Client: Our target is thymidylate kinase from Synergistota, and the binder is a nanobody.

Target sequence: MFITLEGIDGCGKSTQARMLYEALGGSRGAVLTREPGGWEGGAALREAVLGGTLRHPWSELFLFLLDRAEHAARVITPALEAGTHVVCERYHDSTLAYQVWGRGMPFGPVRDAALLAAFPKPDVTVLFDIDPELALSRVAKRGKPDAFEGEGLAFMRRICEGYRELASKDMERWLVVECGGRTAEDIFSETRRRLMDKGLAL

Starting design: EVQLVESGGGVVQPGRSLRLSCAASGFTVWNYEMHWVRQAPGKGLEWIGNILTKGKTWYNPSLKSLVTISRDDSTNTLYLQMNSLRAEDTAIYYCARFNVMRLYFDYWGKGTLVTVSS

Modelled complex:
């Protein structure tokens, strides 16, 4: 099963990804990965796209898509073909949420560009939905922000709107989990149950 | 410097039990997915089991009733308990650390030899 995890920075996505990976048996049951940079050699690409040096929104998009092409070829597709689950932090829906709603890029052209490489489609996407103000406060505690974390509250609100809209249009694929005021264990308990209802054996 | 040092191997009679140790240094064992693997003479590597960061264990189905993996966080040490040993359990036993982000075992011990012989 190809499972993607989505949400704004500060939503607890990484904690949930780790918990799911371990519930699946660790390396014997799943691949835990992320975008950008989730493949050998991806660290330089991650630095280029997140480092704050790009001026043009299309440059960001092309680097994310380059990263996804290598990531899918090297990590995602081989794991799925071997019958291994993939737990991936950020994927196609991050590109739409951040580039379209966050940066104001046109939906049609961005979606069409992202579809040219025929990337693997997630079986399930989990949105960890959180109040942008709470998420921003968590991010502010981590020191120097990346190119996206430095954009502020209005940017994060646009991305949350984007995620909620994407989820509303494909409720079969998406699971929306509210994260405010809950422990990581409570959030995981709900996420696990709903993934099992989708056919994940835990 | 990351190091894994296995100990506790030796010659044992069939039907007996043996506990192997893996002393870890240069990292904290409970922060990593740790594995036991063995290699019988003339054969490939055989996975025995793992212990995850929160202490859950998973085992090779063919060995599940014969082995137990544990760790002592206060001594930074991983253990393999083996019961009802058979001649076919003769092997070099390794502990290994899995690197989740790179998807491979980045550090291995040198191994400890277990010989099951009457």
């Amino acid at each position: 099963m190809f499972i993607t995890l989505e949400g704004i920075d500060g939503c607890g996505k990484s904690t949930q990804a780790r918990m799911l990976y371990e519930a699946l048996g660790g390396s014997r049951g799943a691949v835990l990965t992320r975008e950008p940079g989730g493949w050998e050699g991806g660290a330089a690409l991650r630095e280029a796209v997140l480092g704050g040096t790009l001026r043009h929104p299309w440059s960001e998009l092309f680097l994310f898509l380059l990263d996804r092409a290598e990531h899918a070829a090297r990590v995602i597709t081989p794991a799925l073909e071997a019958g291994t689950h993939v737990v991936c932090e950020r994927y196609h829906d991050s590109t739409l949420a951040y580039q379209v709603w966050g940066r104001g890029m046109p939906f049609g052209p961005v979606r069409d560009a992202a579809l040219l490489a025929a990337f693997p489609k997630p079986d399930v996407t989990v949105l960890f939905d959180i109040d942008p103000e709470l998420a921003l406060s968590r991010v502010a505690k981590r020191g120097k922000p990346d190119a996206f974390e430095g954009e502020g509250l209005a940017f994060m609100r646009r991305i949350c709107e984007g995620y909620r809209e994407l989820a509303s249009k494909d409720m079969e694929r998406w699971l929306v989990v509210e994260c405010g005021g809950r422990t990581a264990e409570d959030i995981f308990s709900e996420t696990r149950r709903r993934l099992m209802d989708k056919g994940l054996a835990l | 410097e990351v190091q894994l040092v296995e100990s506790g191997g030796g010659v044992v009679q069939p039907g007996r039990s043996l506990r192997l140790s893996c002393a870890a240094s240069g990292f904290t064992v409970w922060n990593y997915e740790m594995h036991w693997v063995r290699q019988a003479p003339g054969k490939g590597l055989e996975w025995i089991g793992n212990i995850l960061t929160k202490g859950k264990t998973w085992y090779n189905p063919s060995l599940k009733s014969l082995v137990t993996i544990s760790r002592d966080d206060s001594t930074n040490t991983l253990y393999l308990q083996m019961n009802s040993l058979r001649a076919e359990d003769t092997a070099i036993y390794y502990c290994a650390r899995f690197n989740v982000m790179r998807l491979y075992f980045d550090y291995w011990g040198k191994g400890t030899l277990v010989t099951v012989s009457s």

How does the nanobody sit?

Consultant: It centres on a target loop. Numbering sequentially along each chain, binder Glu33 hydrogen-bonds to target Tyr21 and Ser27, and that serine also bonds to binder His35 and rests against Phe98. Framework Trp47 meets target Arg28. In CDR2, Leu52, Thr53 and Trp58 cover target Glu22, Gly25 and Gly26. In CDR3, Val100 touches target Tyr21 and Leu32, Met101 meets Arg34, Arg102 pairs with Glu40, and Leu103 lies against Val31 and Val75. These structures and all the binding effects are predictions, however plausible, rather than measurements.

Client: Should the binder mutant with Lys54Val and Trp58Leu be considered a downgrade?

Consultant: Yes, a large predicted downgrade. In the parent, meaning the best design so far, Lys54 only grazes target Met19 and Glu22, while Trp58 lies on Gly25. The mutant cannot be placed reliably, and this pair alone cannot apportion blame.

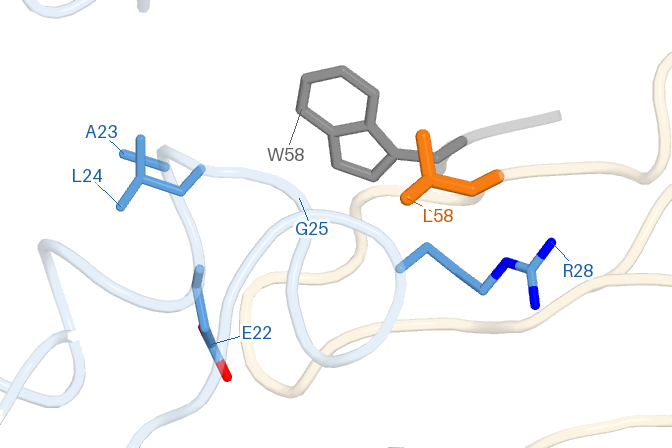
Trp58Leu near target Glu22, Gly25 and Arg28, with the old side chain gray, the new one orange and target residues blue. Here and below, any dashes link polar atoms that lie close in one sampled model; the text follows the consensus of the predictions, so the two can differ.

Client: Is it true that Trp58Leu alone leaves binding unaffected?

Consultant: No, predicted binding drops sharply, again without a convincing fit. Target Gly25 has no side chain, so its exposed backbone probably suits a flat ring better than a branched leucine.

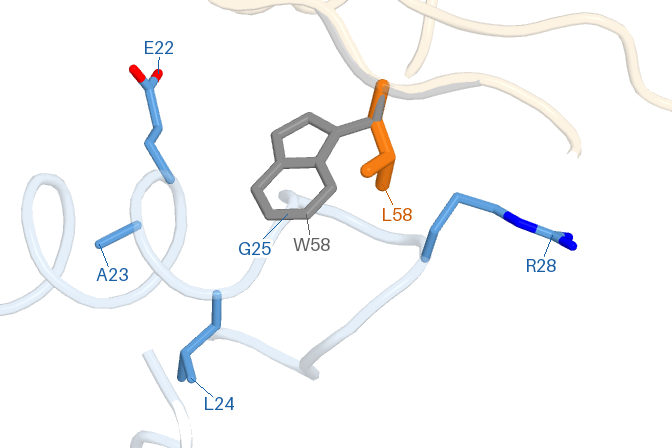
Trp58Leu laid onto the parent's pose, near target Glu22, Ala23 and Gly25.

Client: Is the mutant with Leu52Met and Met101Arg a stronger binder?

Consultant: No, it is predicted to be far weaker, with no dependable placement. Methionine may fit poorly where Leu52 meets target Glu22, Gly25 and Gly26, and arginine may repel target Arg34. Either could be responsible.

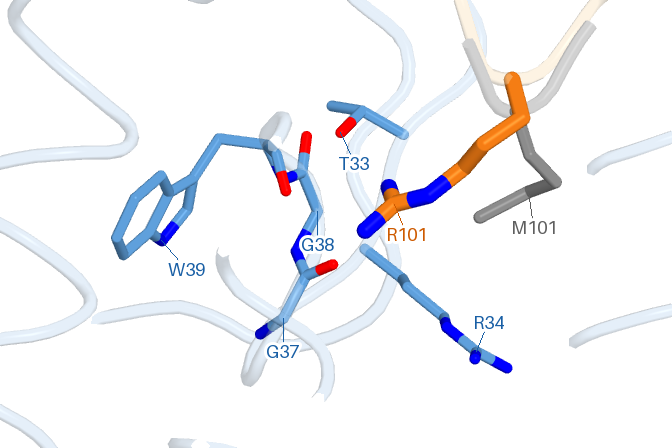
Met101Arg laid onto the parent's pose, near target Arg34 and Gly37.

Client: Does Thr53Val count as a downgrade?

Consultant: No, it is a predicted upgrade and becomes the parent. Valine gives up threonine's side-chain hydrogen bond and packing with target Glu22 but keeps the backbone bond. Binder Lys54 and Trp58 gain hydrogen bonds to that glutamate, while Leu52, Val100 and Met101 lose some packing. CDR2 seems to settle more favorably against the target helix.

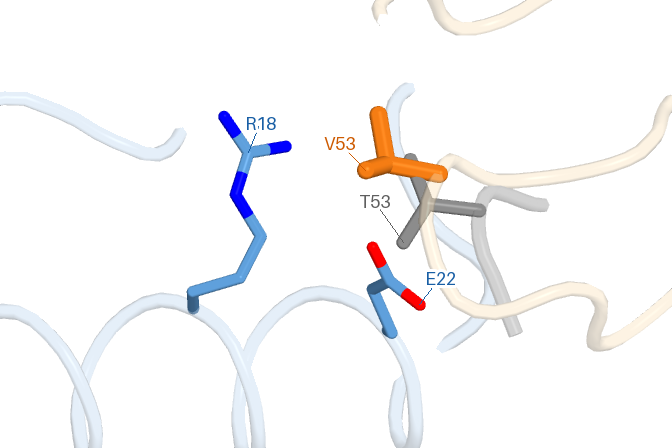
Thr53Val near target Arg18 and Glu22.

Client: Would Phe98Pro leave binding unchanged?

Consultant: No, computed binding falls steeply, and no clear pose emerges. Proline removes the aromatic ring resting on target Ser27 and may also distort CDR3.

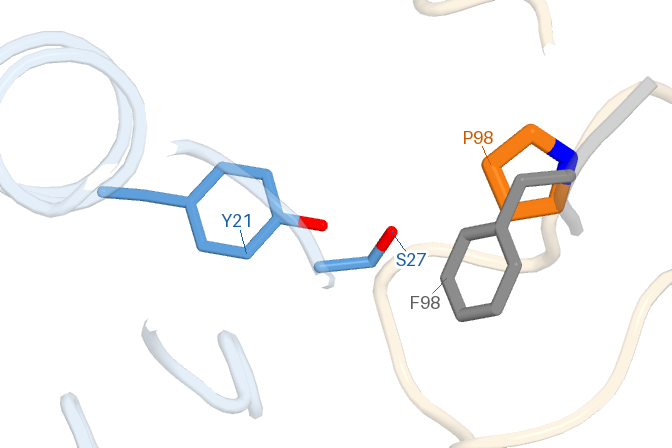
Phe98Pro near target Tyr21 and Ser27.

Client: Do Trp58Tyr and Met101Glu together make a stronger binder?

Consultant: Yes, stronger in the predictions, and both carry forward. Tyr58 keeps a ring on target Gly25 and a bond to Glu22's backbone, and trades packing against Ala23 for a bond to its backbone. Met101 only brushes target Arg34 and Gly37 in the parent. Glu101 makes no steady contact here, though its charge may suit Arg34. Neither substitution can take sole credit.

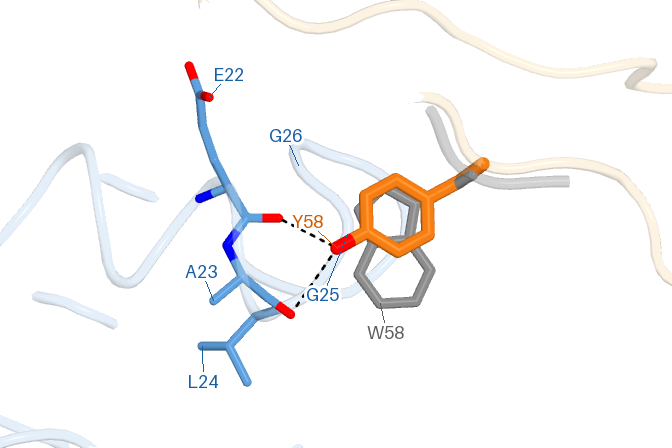
Trp58Tyr near target Glu22, Ala23 and Gly25.

Client: Is Arg102Tyr a step down from this parent?

Consultant: Yes, a predicted step down. Tyrosine still touches target Glu40 but cannot form the salt bridge, which suggests that the charge matters. Binder Val53 also loses its backbone bond to target Glu22.

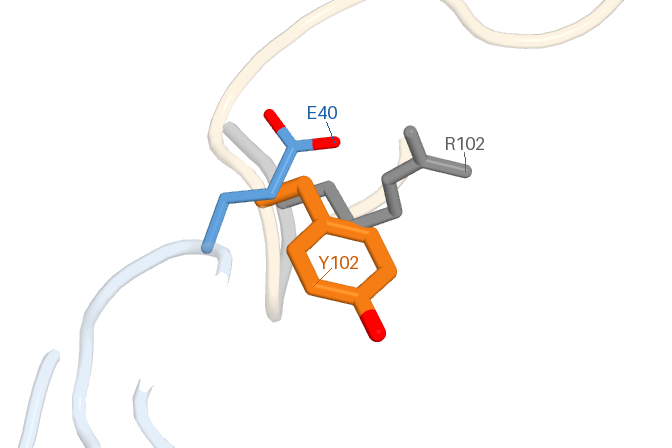
Arg102Tyr beside target Glu40.

Client: Is binding unaffected by Glu33Asp?

Consultant: No, it is expected to drop greatly, and the mutant's position is uncertain. Aspartate keeps the charge but is one carbon shorter, probably too short to reproduce the hydrogen bonds to target Tyr21 and to Ser27's side chain and backbone.

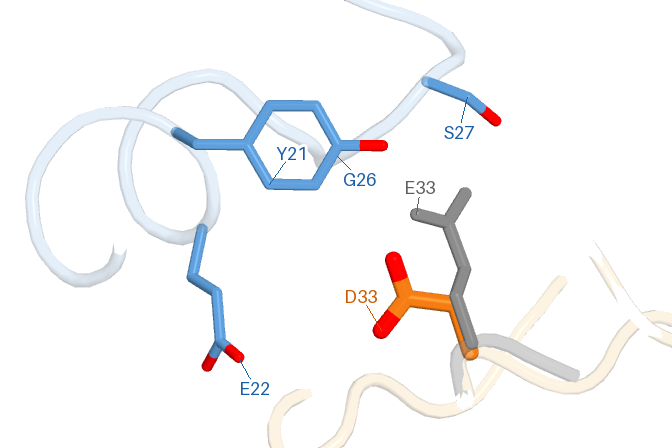
Glu33Asp laid onto the parent's pose, near target Tyr21, Gly26 and Ser27.

Client: Does the Phe98Asp mutant bind more strongly?

Consultant: No, it is modelled as much weaker, with no trustworthy pose. Like proline, aspartate lacks the broad face that covers target Ser27, and burying its charge may add a cost.

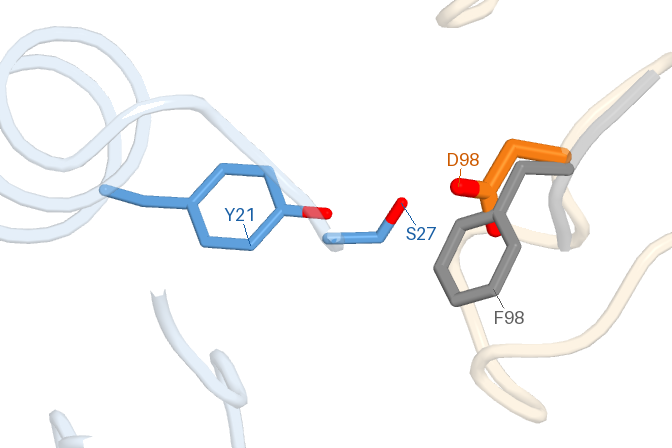
Phe98Asp near target Tyr21 and Ser27.

Client: Should we regard His35Arg with Lys54Ser as a downgrade?

Consultant: Yes, the predictions make it a downgrade. Arg35 retains a hydrogen bond to target Ser27 but brings positive charge close to target Arg28. Ser54 keeps the backbone bond to target Glu22 and swaps lysine's packing for another hydrogen bond. Repulsion is a plausible cause, but it is not isolated.

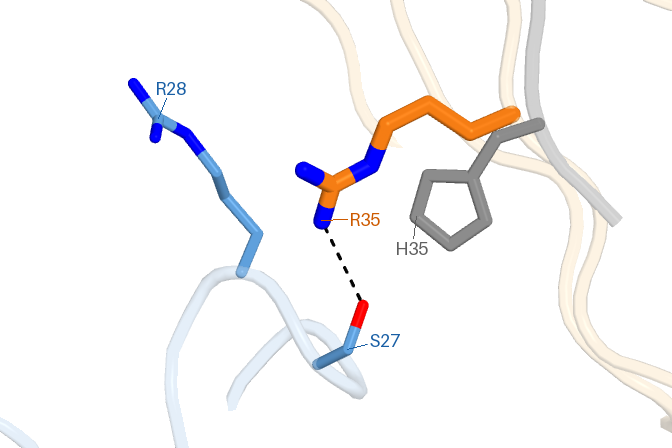
His35Arg near target Ser27 and Arg28.

Client: Would Lys54Asn with Leu103Lys leave binding as it is?

Consultant: No, predicted binding rises, and this becomes the parent. Asn54 stays against target Glu22, bonding through its side chain instead of its backbone, while Val53 loses its backbone bond. Lys103 preserves leucine's contacts with target Val31 and Val75 and adds hydrogen bonds to Thr33 and Gly38's backbone. Its hydrocarbon stem apparently stands in for leucine while its amine reaches polar partners, though either substitution could supply the gain.

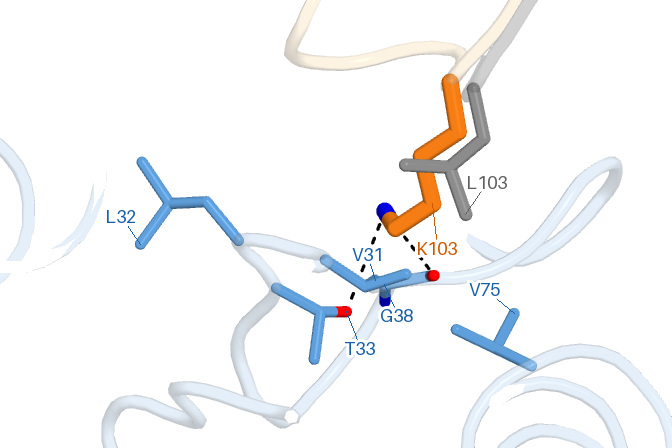
Leu103Lys near target Val31, Thr33, Gly38 and Val75.

Client: Is the mutant combining His35Gln and Leu52Lys stronger?

Consultant: No, its computed binding is far weaker, without a reliable fit. Glutamine may miss histidine's bond to target Ser27, or lysine may spoil leucine's packing against Glu22 and Gly26.

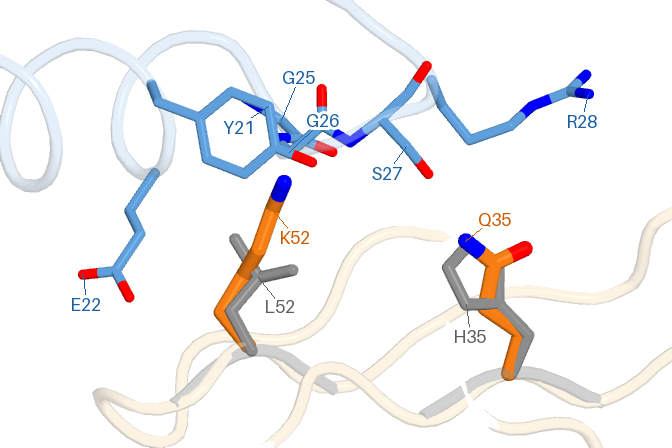
Leu52Lys and His35Gln laid onto the parent's pose, near target Glu22, Gly26 and Ser27.

Client: Would Leu52His with Lys103Tyr be a downgrade?

Consultant: Yes, a severe one in the predictions, leaving the pose unresolved. Histidine replaces leucine with a polar ring beside target Gly26, and tyrosine may be too bulky for lysine's place by Val31 and Thr33. Their effects cannot be separated.

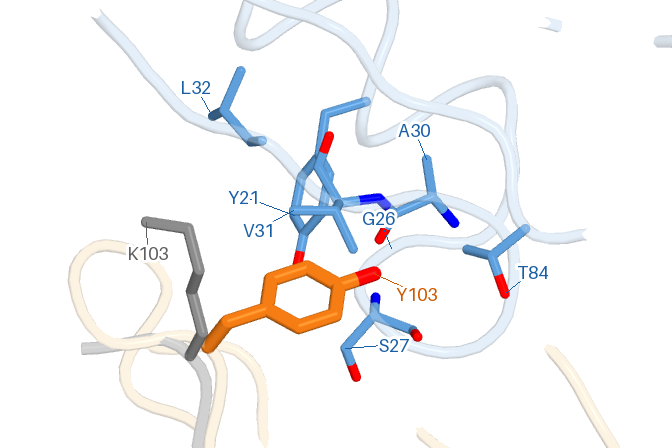
Lys103Tyr laid onto the parent's pose, near target Tyr21, Val31 and Leu32.

Client: Is it true that Glu33Leu makes no difference?

Consultant: No, modelled binding drops heavily, and no credible placement remains. Leucine's side chain cannot hydrogen-bond to target Tyr21 or Ser27. Taken with aspartate, this suggests the position needs both reach and polarity.

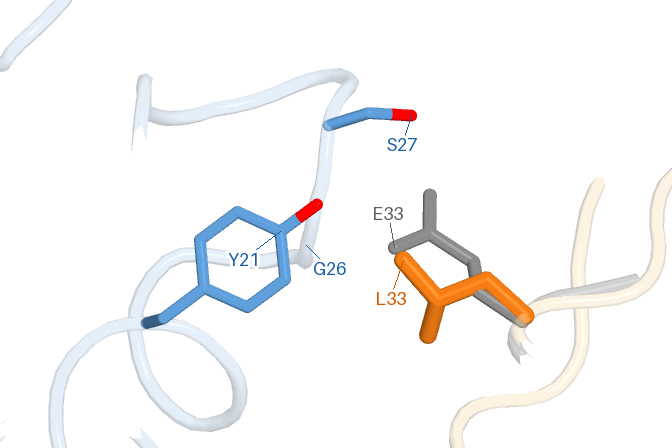
Glu33Leu laid onto the parent's pose, near target Tyr21, Gly26 and Ser27.

Client: Do Asn50Gly and Phe98Tyr give a stronger binder?

Consultant: No, it is predicted to be weaker. Glycine loses Asn50's bond to the backbone of target Gly25, while Tyr98 still rests on Ser27. Binder Leu52 regains contact with target Gly25, but Tyr58 loses its bond to Ala23. The missing bonds may explain the decline, though the added hydroxyl could contribute.

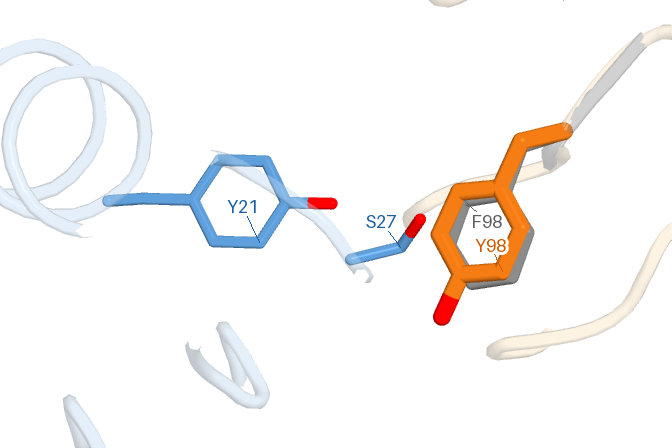
Phe98Tyr near target Tyr21 and Ser27.

Client: Should Asn50Lys with Phe98Gln be considered a downgrade?

Consultant: Yes, a major predicted downgrade, with no well-defined pose. Lysine may disrupt the bond to target Gly25, and glutamine removes the ring against Ser27. Either or both could be at fault.

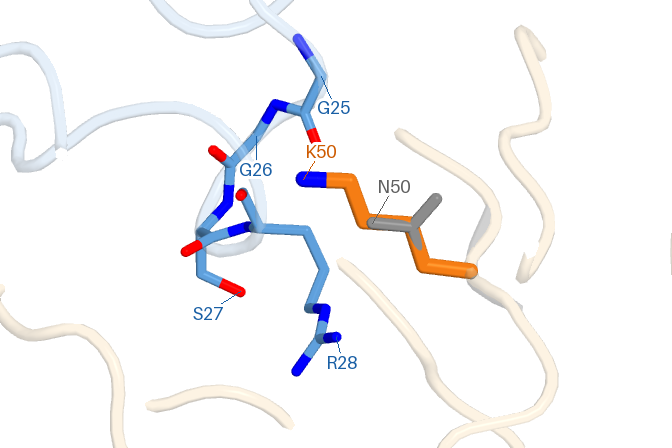
Asn50Lys laid onto the parent's pose, near target Gly25, Ser27 and Arg28.

Client: Which design comes out best overall?

Consultant: The one carrying Thr53Val, Lys54Asn, Trp58Tyr, Met101Glu and Leu103Lys is predicted to bind far better than the start. Its interface is modelled with confidence, and here binder Glu101 does form a salt bridge with target Arg34.

Final design: EVQLVESGGGVVQPGRSLRLSCAASGFTVWNYEMHWVRQAPGKGLEWIGNILVNGKTYYNPSLKSLVTISRDDSTNTLYLQMNSLRAEDTAIYYCARFNVERKYFDYWGKGTLVTVSS

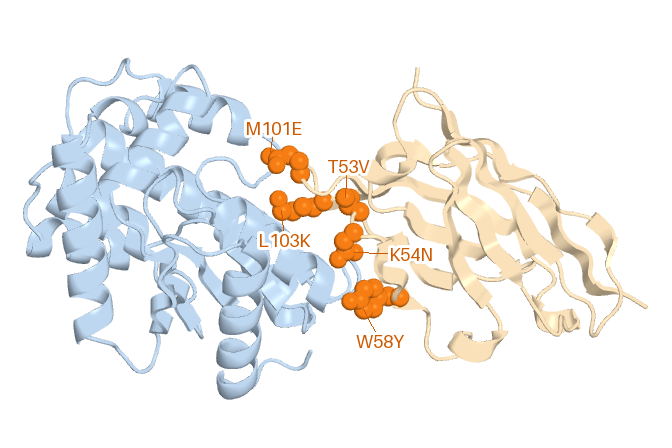
The whole final complex, with the target pale blue, the binder pale orange and side chains that differ from the start as orange spheres.

Client: What does this target want from a binder?

Consultant: The predictions favor a close fit around the target loop from Gly25 to Arg28. On the binder, that means glutamate's reach at 33, hydrogen bonds from His35 and Asn50, packing from Leu52, and aromatic rings at 58 and 98. Beside target Glu22, they favor valine over threonine at 53 and accommodate asparagine at 54. In CDR3, they favor Glu101 facing target Arg34, Arg102 facing Glu40, and a long, polar-tipped Lys103. The preferences at 35, 50, 52, 54, 101 and 103, and for tyrosine over tryptophan at 58, rest on paired substitutions and are less certain.

They argue against shortening Glu33 or making it nonpolar, removing either aromatic ring, or neutralizing Arg102, and more tentatively against placing positive charge beside target Arg28 or Arg34.